# Substitutions in a minibinder against a predicted kinase

The target is a predicted kinase, or possibly one domain of it.

Target sequence: MLIVFSGLPGTGKSTLAKALATHLQAVYLRIDSIEQALRNAAPGQAVGSSGYRVANAIARDNLKAARIVIADCVNPVAESRQAWADSAAQAWCPLLDVQIICSDPEQHRQRVESRISEVPGLVMPDWQSVMAHEYEPWPQAPLTLDTARLSVDAALALLVAHVAAYPQVRT

Starting binder sequence: SERDERIIKLFAEAMIKITKLMEIVGELKKKSGGRERELYQKILEKLAEARSKVLEAQMEYVEAVVERERAENQ

All structures and binding effects here are model predictions, so experiments might show something different.

## Step 1: L44M + R51Y + M59W

The starting binder is the first reference. On its second helix, L44 grazes target Q140, R51 hydrogen-bonds to the backbone of target Q140 and A141 and rests against P142, and M59 contacts target L150.

The predicted effect is strongly negative, and the variant cannot be placed reliably on the target. Losing arginine's hydrogen bonds or crowding L150 with tryptophan could each be responsible.

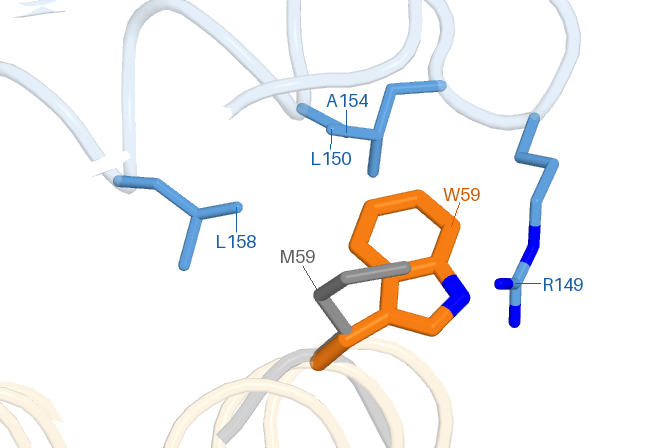
M59W overlaid on the reference pose near target R149, L150 and L158, with the old side chain gray, the new one orange and target residues blue. Here and below, any dashes link polar atoms that lie close in one sampled model; only those that persist from model to model count as bonds in the text.

## Step 2: A12T + E13I + I16V

These substitutions lie on the binder's first helix, where A12 sits against target H162, E13 against A165, and I16 against A165 and Y166.

Computed binding goes down sharply, leaving no trustworthy pose. All three new residues are beta-branched, and threonine and isoleucine form helices less readily than the alanine and glutamate they replace, which may contribute.

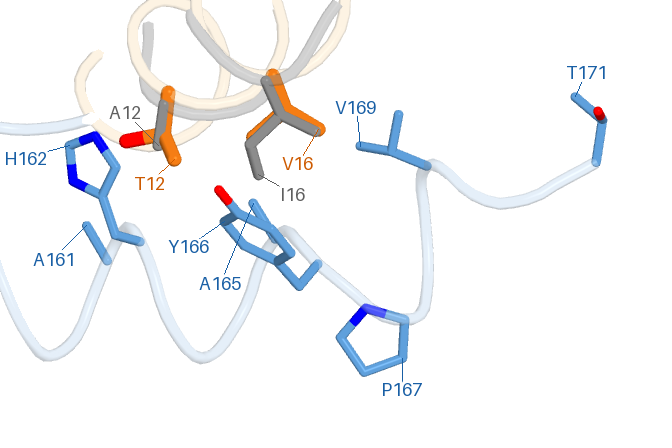
I16V and A12T with target A161, H162, A165 and Y166.

## Step 3: I16S + R51Q + Q58W

Binder I16 covers target A165 and Y166, R51 grips the target's Q140–P142 loop, and Q58 touches target L158 while hydrogen-bonding to H162.

This variant is expected to be a much weaker binder, and its placement is uncertain. Serine offers little nonpolar surface, glutamine lacks arginine's reach, and tryptophan may be too bulky, but their effects cannot be separated.

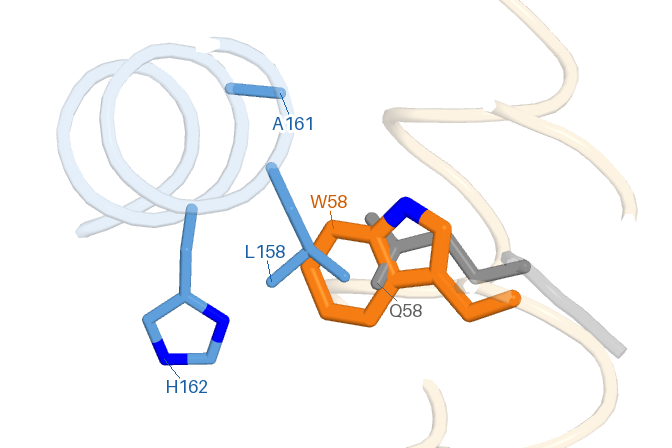
Q58W with target L158, A161 and H162.

## Step 4: M15H + I16V + M59I

In the reference, M15 leans on target H162, I16 on A165 and Y166, and M59 on L150.

The trio is predicted to bind far better and becomes the reference. H15 keeps the H162 contact and adds a hydrogen bond to the target's P142 backbone, which methionine's side chain cannot donate. V16 and I59 retain their partners. Binder A12 gains target A161 and E56 forms a salt bridge with target R149, while R51 loses its bond to Q140.

The histidine is a plausible contributor, though nothing isolates it. I16V also appeared in step 2, so valine here does not by itself rule out a good fit.

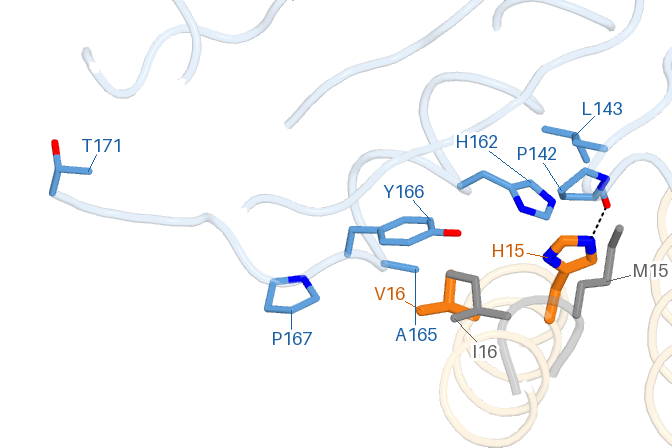
I16V and M15H with target P142, H162, A165 and Y166.

## Step 5: I59V + V62G

Both substitutions shorten side chains on the second helix, where I59 meets target L150 and V62 meets L158.

The pair is predicted to destabilize the complex greatly. V59 only skims L150 and L158, G62 makes no lasting contact, and the E56 salt bridge disappears. The target's leucines probably lose nonpolar cover, and glycine may also loosen the helix.

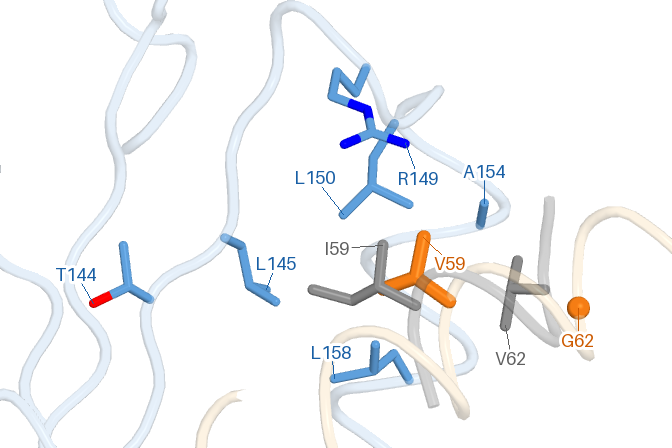
I59V and V62G with target R149, L150, A154 and L158.

## Step 6: I8L + V16L + V62F

Binder I8 lies at the fringe of target L158 and A161, V16 contacts A165 and Y166, and V62 contacts L158.

Computed binding is essentially unchanged, and the reference stays. L8 remains peripheral, L16 keeps valine's partners, and F62 settles against target A154 and A157. Small contacts gained along the first helix may offset the loss of salt bridges from binder E56 and E63 to target R149.

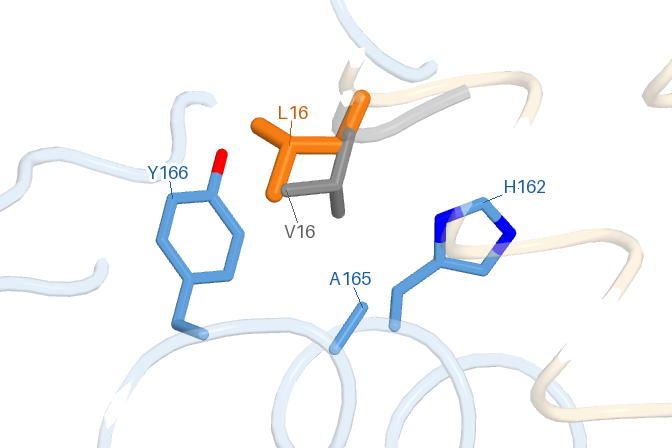
V16L with target H162, A165 and Y166.

## Step 7: V16A + R51W + E63D

Here V16 rests on target A165 and Y166, R51 lies against P142, and E63 forms a salt bridge with R149.

The predicted effect is large and negative, with no dependable bound arrangement. Alanine and aspartate may fall short of their partners, while rigid tryptophan may fit the target loop poorly.

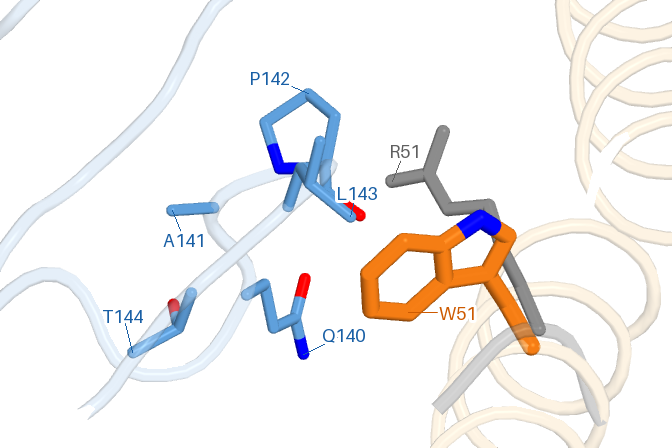
R51W overlaid on the reference pose beside target Q140, A141 and P142.

## Step 8: H15L + S52D + I59Q

Binder H15 bonds to the target's P142 backbone and touches H162, S52 has no persistent partner, and I59 contacts L150.

The variant is predicted to bind much worse, and its position on the target is unresolved. Leucine cannot supply histidine's hydrogen bond, and glutamine brings a polar group to a hydrophobic site. Either could matter, as could the added charge at 52.

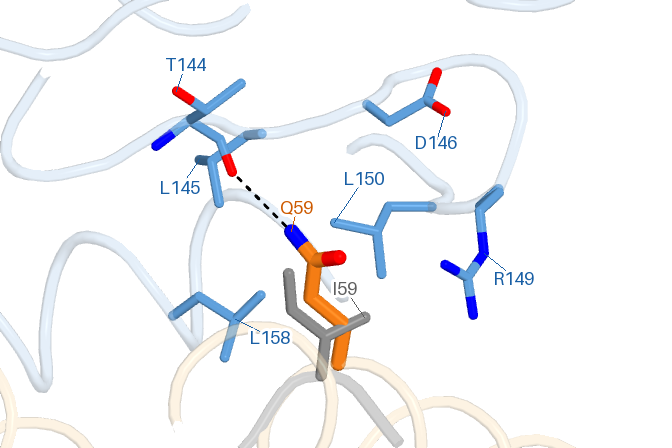
I59Q with target D146, R149, L150 and L158.

## Step 9: K9R + A12G

On the first helix, K9 just brushes target A161, while A12 nestles against A161 and H162.

Computed binding goes down. R9 reaches target A164 and binder E13 regains A165, but G12 makes only glancing contacts. Removing alanine's methyl group probably spoils a close fit between helices and outweighs those gains.

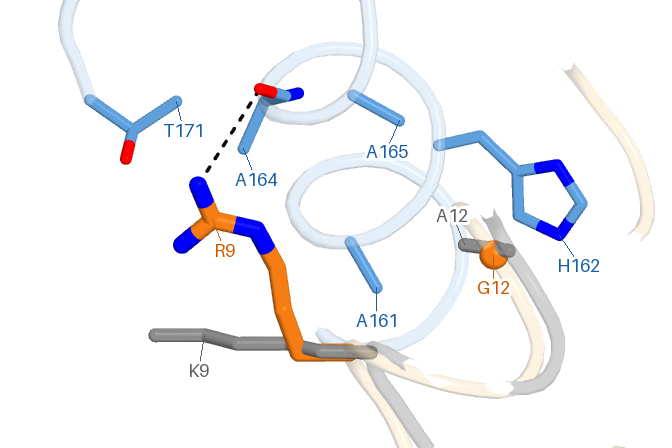
A12G and K9R with target A161, H162, A164 and A165.

## Step 10: V16M + V62L

These substitutions enlarge two binder valines: V16, against target A165 and Y166, and V62, against L158.

The predicted effect is about neutral, so neither is kept. M16 has the same partners, and L62 adds target A154. As in step 6, both sites seem to accommodate larger hydrophobic residues without clear benefit.

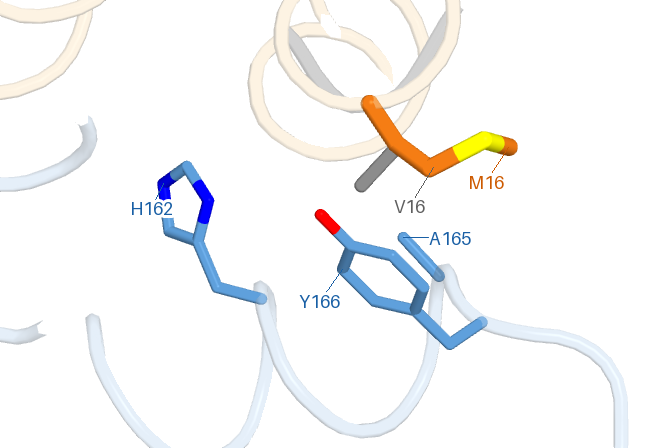
V16M with target H162, A165 and Y166.

## Step 11: I8V + E60M

Binder I8 makes faint contact with target L158 and A161, as E60 does with R149.

The variant is expected to bind about as well as the reference, which stands. V8 and M60 remain marginal, and binder V62 slips off L158. Both substituted positions probably lie too far out to matter much.

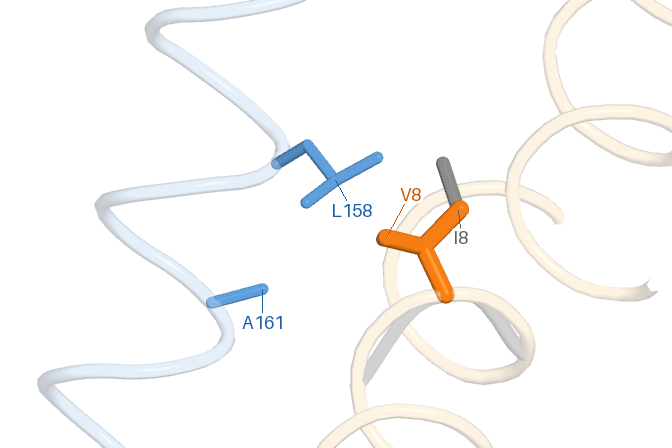
I8V with target L158 and A161.

## Step 12: Q58G + V62W

In the reference, Q58 lies against target L158 and H162 and hydrogen-bonds to the latter, while V62 touches L158.

A weaker binder is expected. G58 loses these contacts, and W62 moves to target A154 and A157. Phenylalanine made the same move in step 6 without a net cost, which suggests glycine is the larger problem, although tryptophan's extra bulk may contribute.

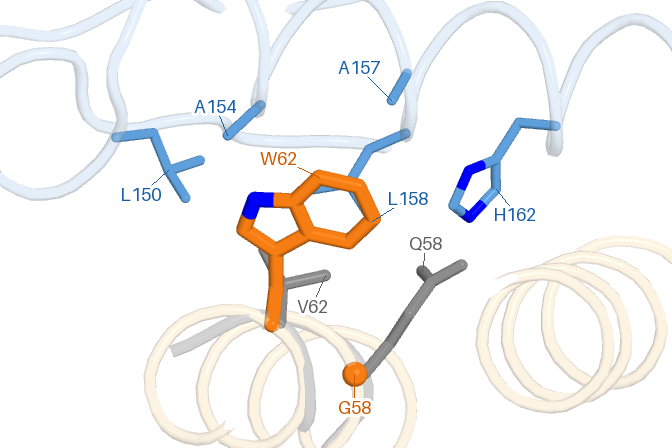
V62W and Q58G with target A154, A157, L158 and H162.

## Step 13: K9L + F11L

Binder K9 has only a light touch on target A161, and F11 has no consistent target contact.

The pair is predicted to stabilize the complex and becomes the reference. L9 lies against target A164 and A165, plausibly because leucine suits their small nonpolar surfaces. L11 stays off the interface, though it could act through the binder's fold. Binder E13, H15 and V62 pick up target A165, L143 and A154, respectively, while Q58 and V62 leave L158 and the E56 salt bridge is lost.

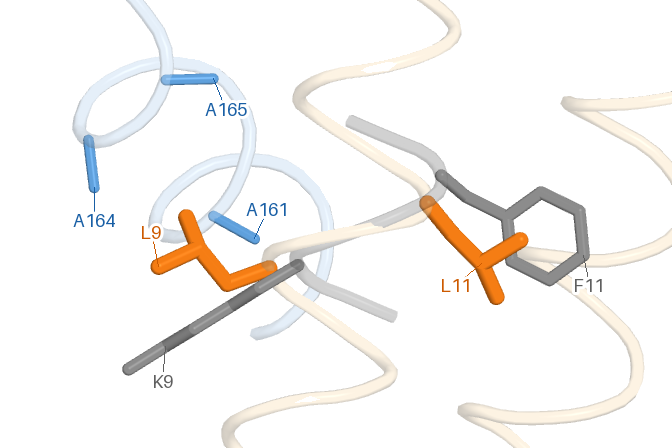
K9L and F11L with target A161, A164 and A165.

## Step 14: E13Q + V16K

Both E13 and V16 contact target A165, and V16 also meets Y166.

The predicted effect is negative. Q13 keeps its contact, and K16 retains valine's partners while adding a hydrogen bond to the A165 backbone. Elsewhere, binder E63 loses a hydrogen bond to target S151. The contacts do not clearly explain the decline, but partly burying lysine's charge may cost more than its new bond returns.

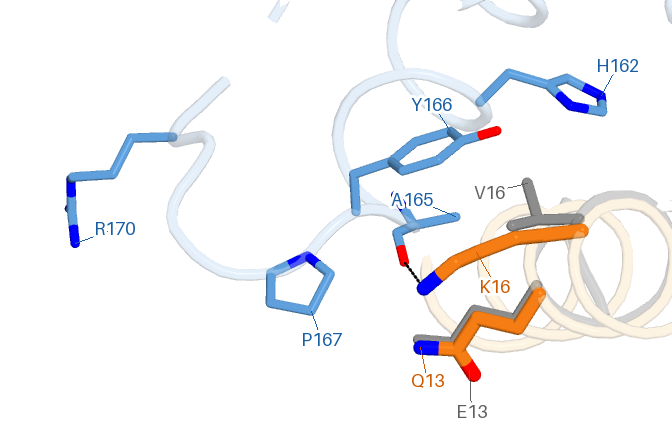
V16K and E13Q with target A165, Y166, P167 and R170.

## Step 15: E45D + Q58E + V62A

On the second helix, E45 has no regular target partner, Q58 touches and hydrogen-bonds to target H162, and V62 contacts A154.

Computed binding goes up, making this the reference. D45 stays clear of the target, E58 keeps the H162 bond and contacts L158, and A62 touches both A154 and L158. Binder R51 again bonds to the backbone of both Q140 and A141. Alanine may let the helix sit closer, and glutamate may be a better acceptor for histidine, but neither is tested alone.

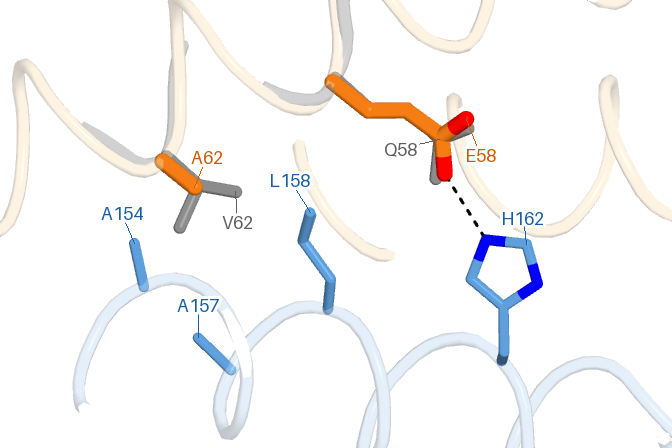
Q58E and V62A with target A154, A157, L158 and H162.

## Step 16: V16L + K20R + L55I

Binder V16 sits against target A165 and Y166, K20 grazes P167, and L55 skirts L143 and T144.

The variant is predicted to bind worse. L16 keeps the same partners, R20 drifts from the target, and I55 stays marginal. R51 loses its bond to A141, although the E56 salt bridge returns. Since V16L was tolerated in step 6, the other substitutions are likelier causes, but the contacts do not settle this.

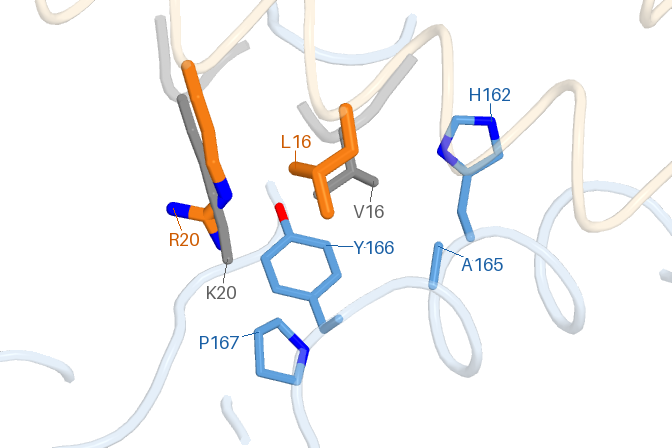
V16L and K20R with target A165, Y166 and P167.

## Step 17: R51N + E58M + E63K

R51 holds the target's Q140–P142 loop, and E58 contacts target L158 and hydrogen-bonds to H162. E63 lies against target L150 and A154 and bonds to S151, including its backbone.

Computed binding falls steeply. N51 no longer engages the target, M58 touches L158 and H162 without a hydrogen bond, and K63 keeps only L150. Losing polar anchors along the helix is the likely cause, and lysine may also be repelled by target R149.

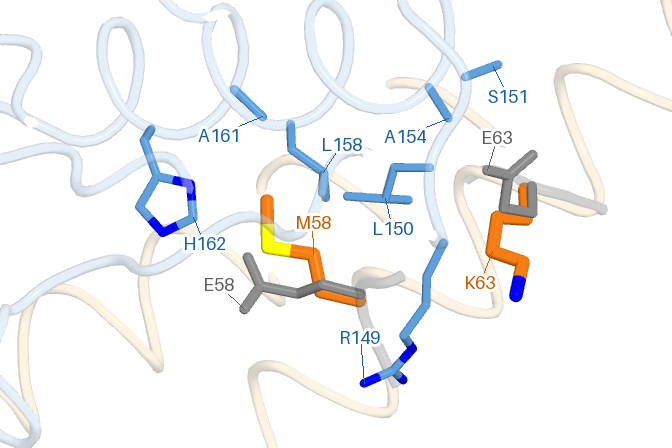
E63K and E58M with target R149, L150, S151, L158 and H162.

## The final design

The best design comes from step 15 and carries K9L + F11L + M15H + I16V + E45D + Q58E + M59I + V62A. It is predicted to bind far better than the starting binder, with a confidently modelled interface.

Final binder sequence: SERDERIILLLAEAHVKITKLMEIVGELKKKSGGRERELYQKILDKLAEARSKVLEAEIEYAEAVVERERAENQ

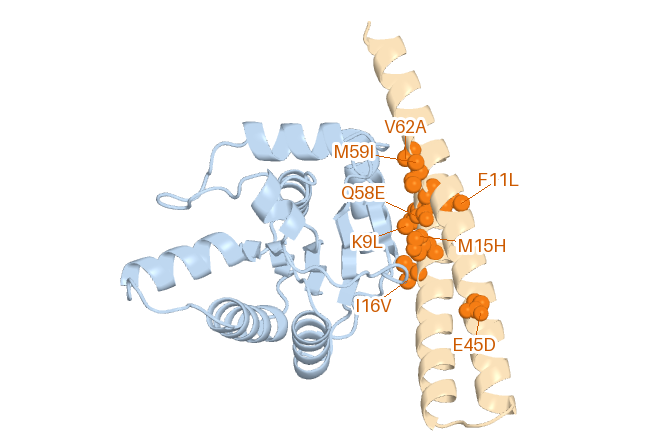
The final complex, with the target pale blue, the binder pale orange and side chains that differ from the start as orange spheres.

## What this target wants from a binder

The predictions favor two binder helices covering the target's helical stretch from D153 to A165 and its neighboring loops. On the first helix, they favor leucine at 9 against target A161 and A164, alanine at 12 against A161 and H162, and histidine at 15 to bond to the P142 backbone. Position 16, facing A165 and Y166, suits valine or a somewhat larger aliphatic side chain.

On the second helix, they favor arginine at 51 for the Q140–A141 backbone, a hydrogen-bonding residue such as glutamate at 58 for H162, isoleucine at 59 for L150, and glutamate at 63 for S151. Alanine serves at 62, though larger hydrophobic residues can be tolerated. Binder V66 and R70 extend the interface to target D153, the latter through a salt bridge, but neither is varied.

The predictions disfavor glycine at 12, 58 or 62, very small or charged residues at 16, and replacing R51 or E63. Because substitutions always come in groups, these preferences are inferences. An added contact alone is no assurance of better predicted binding, since several variants gain one and still fall behind.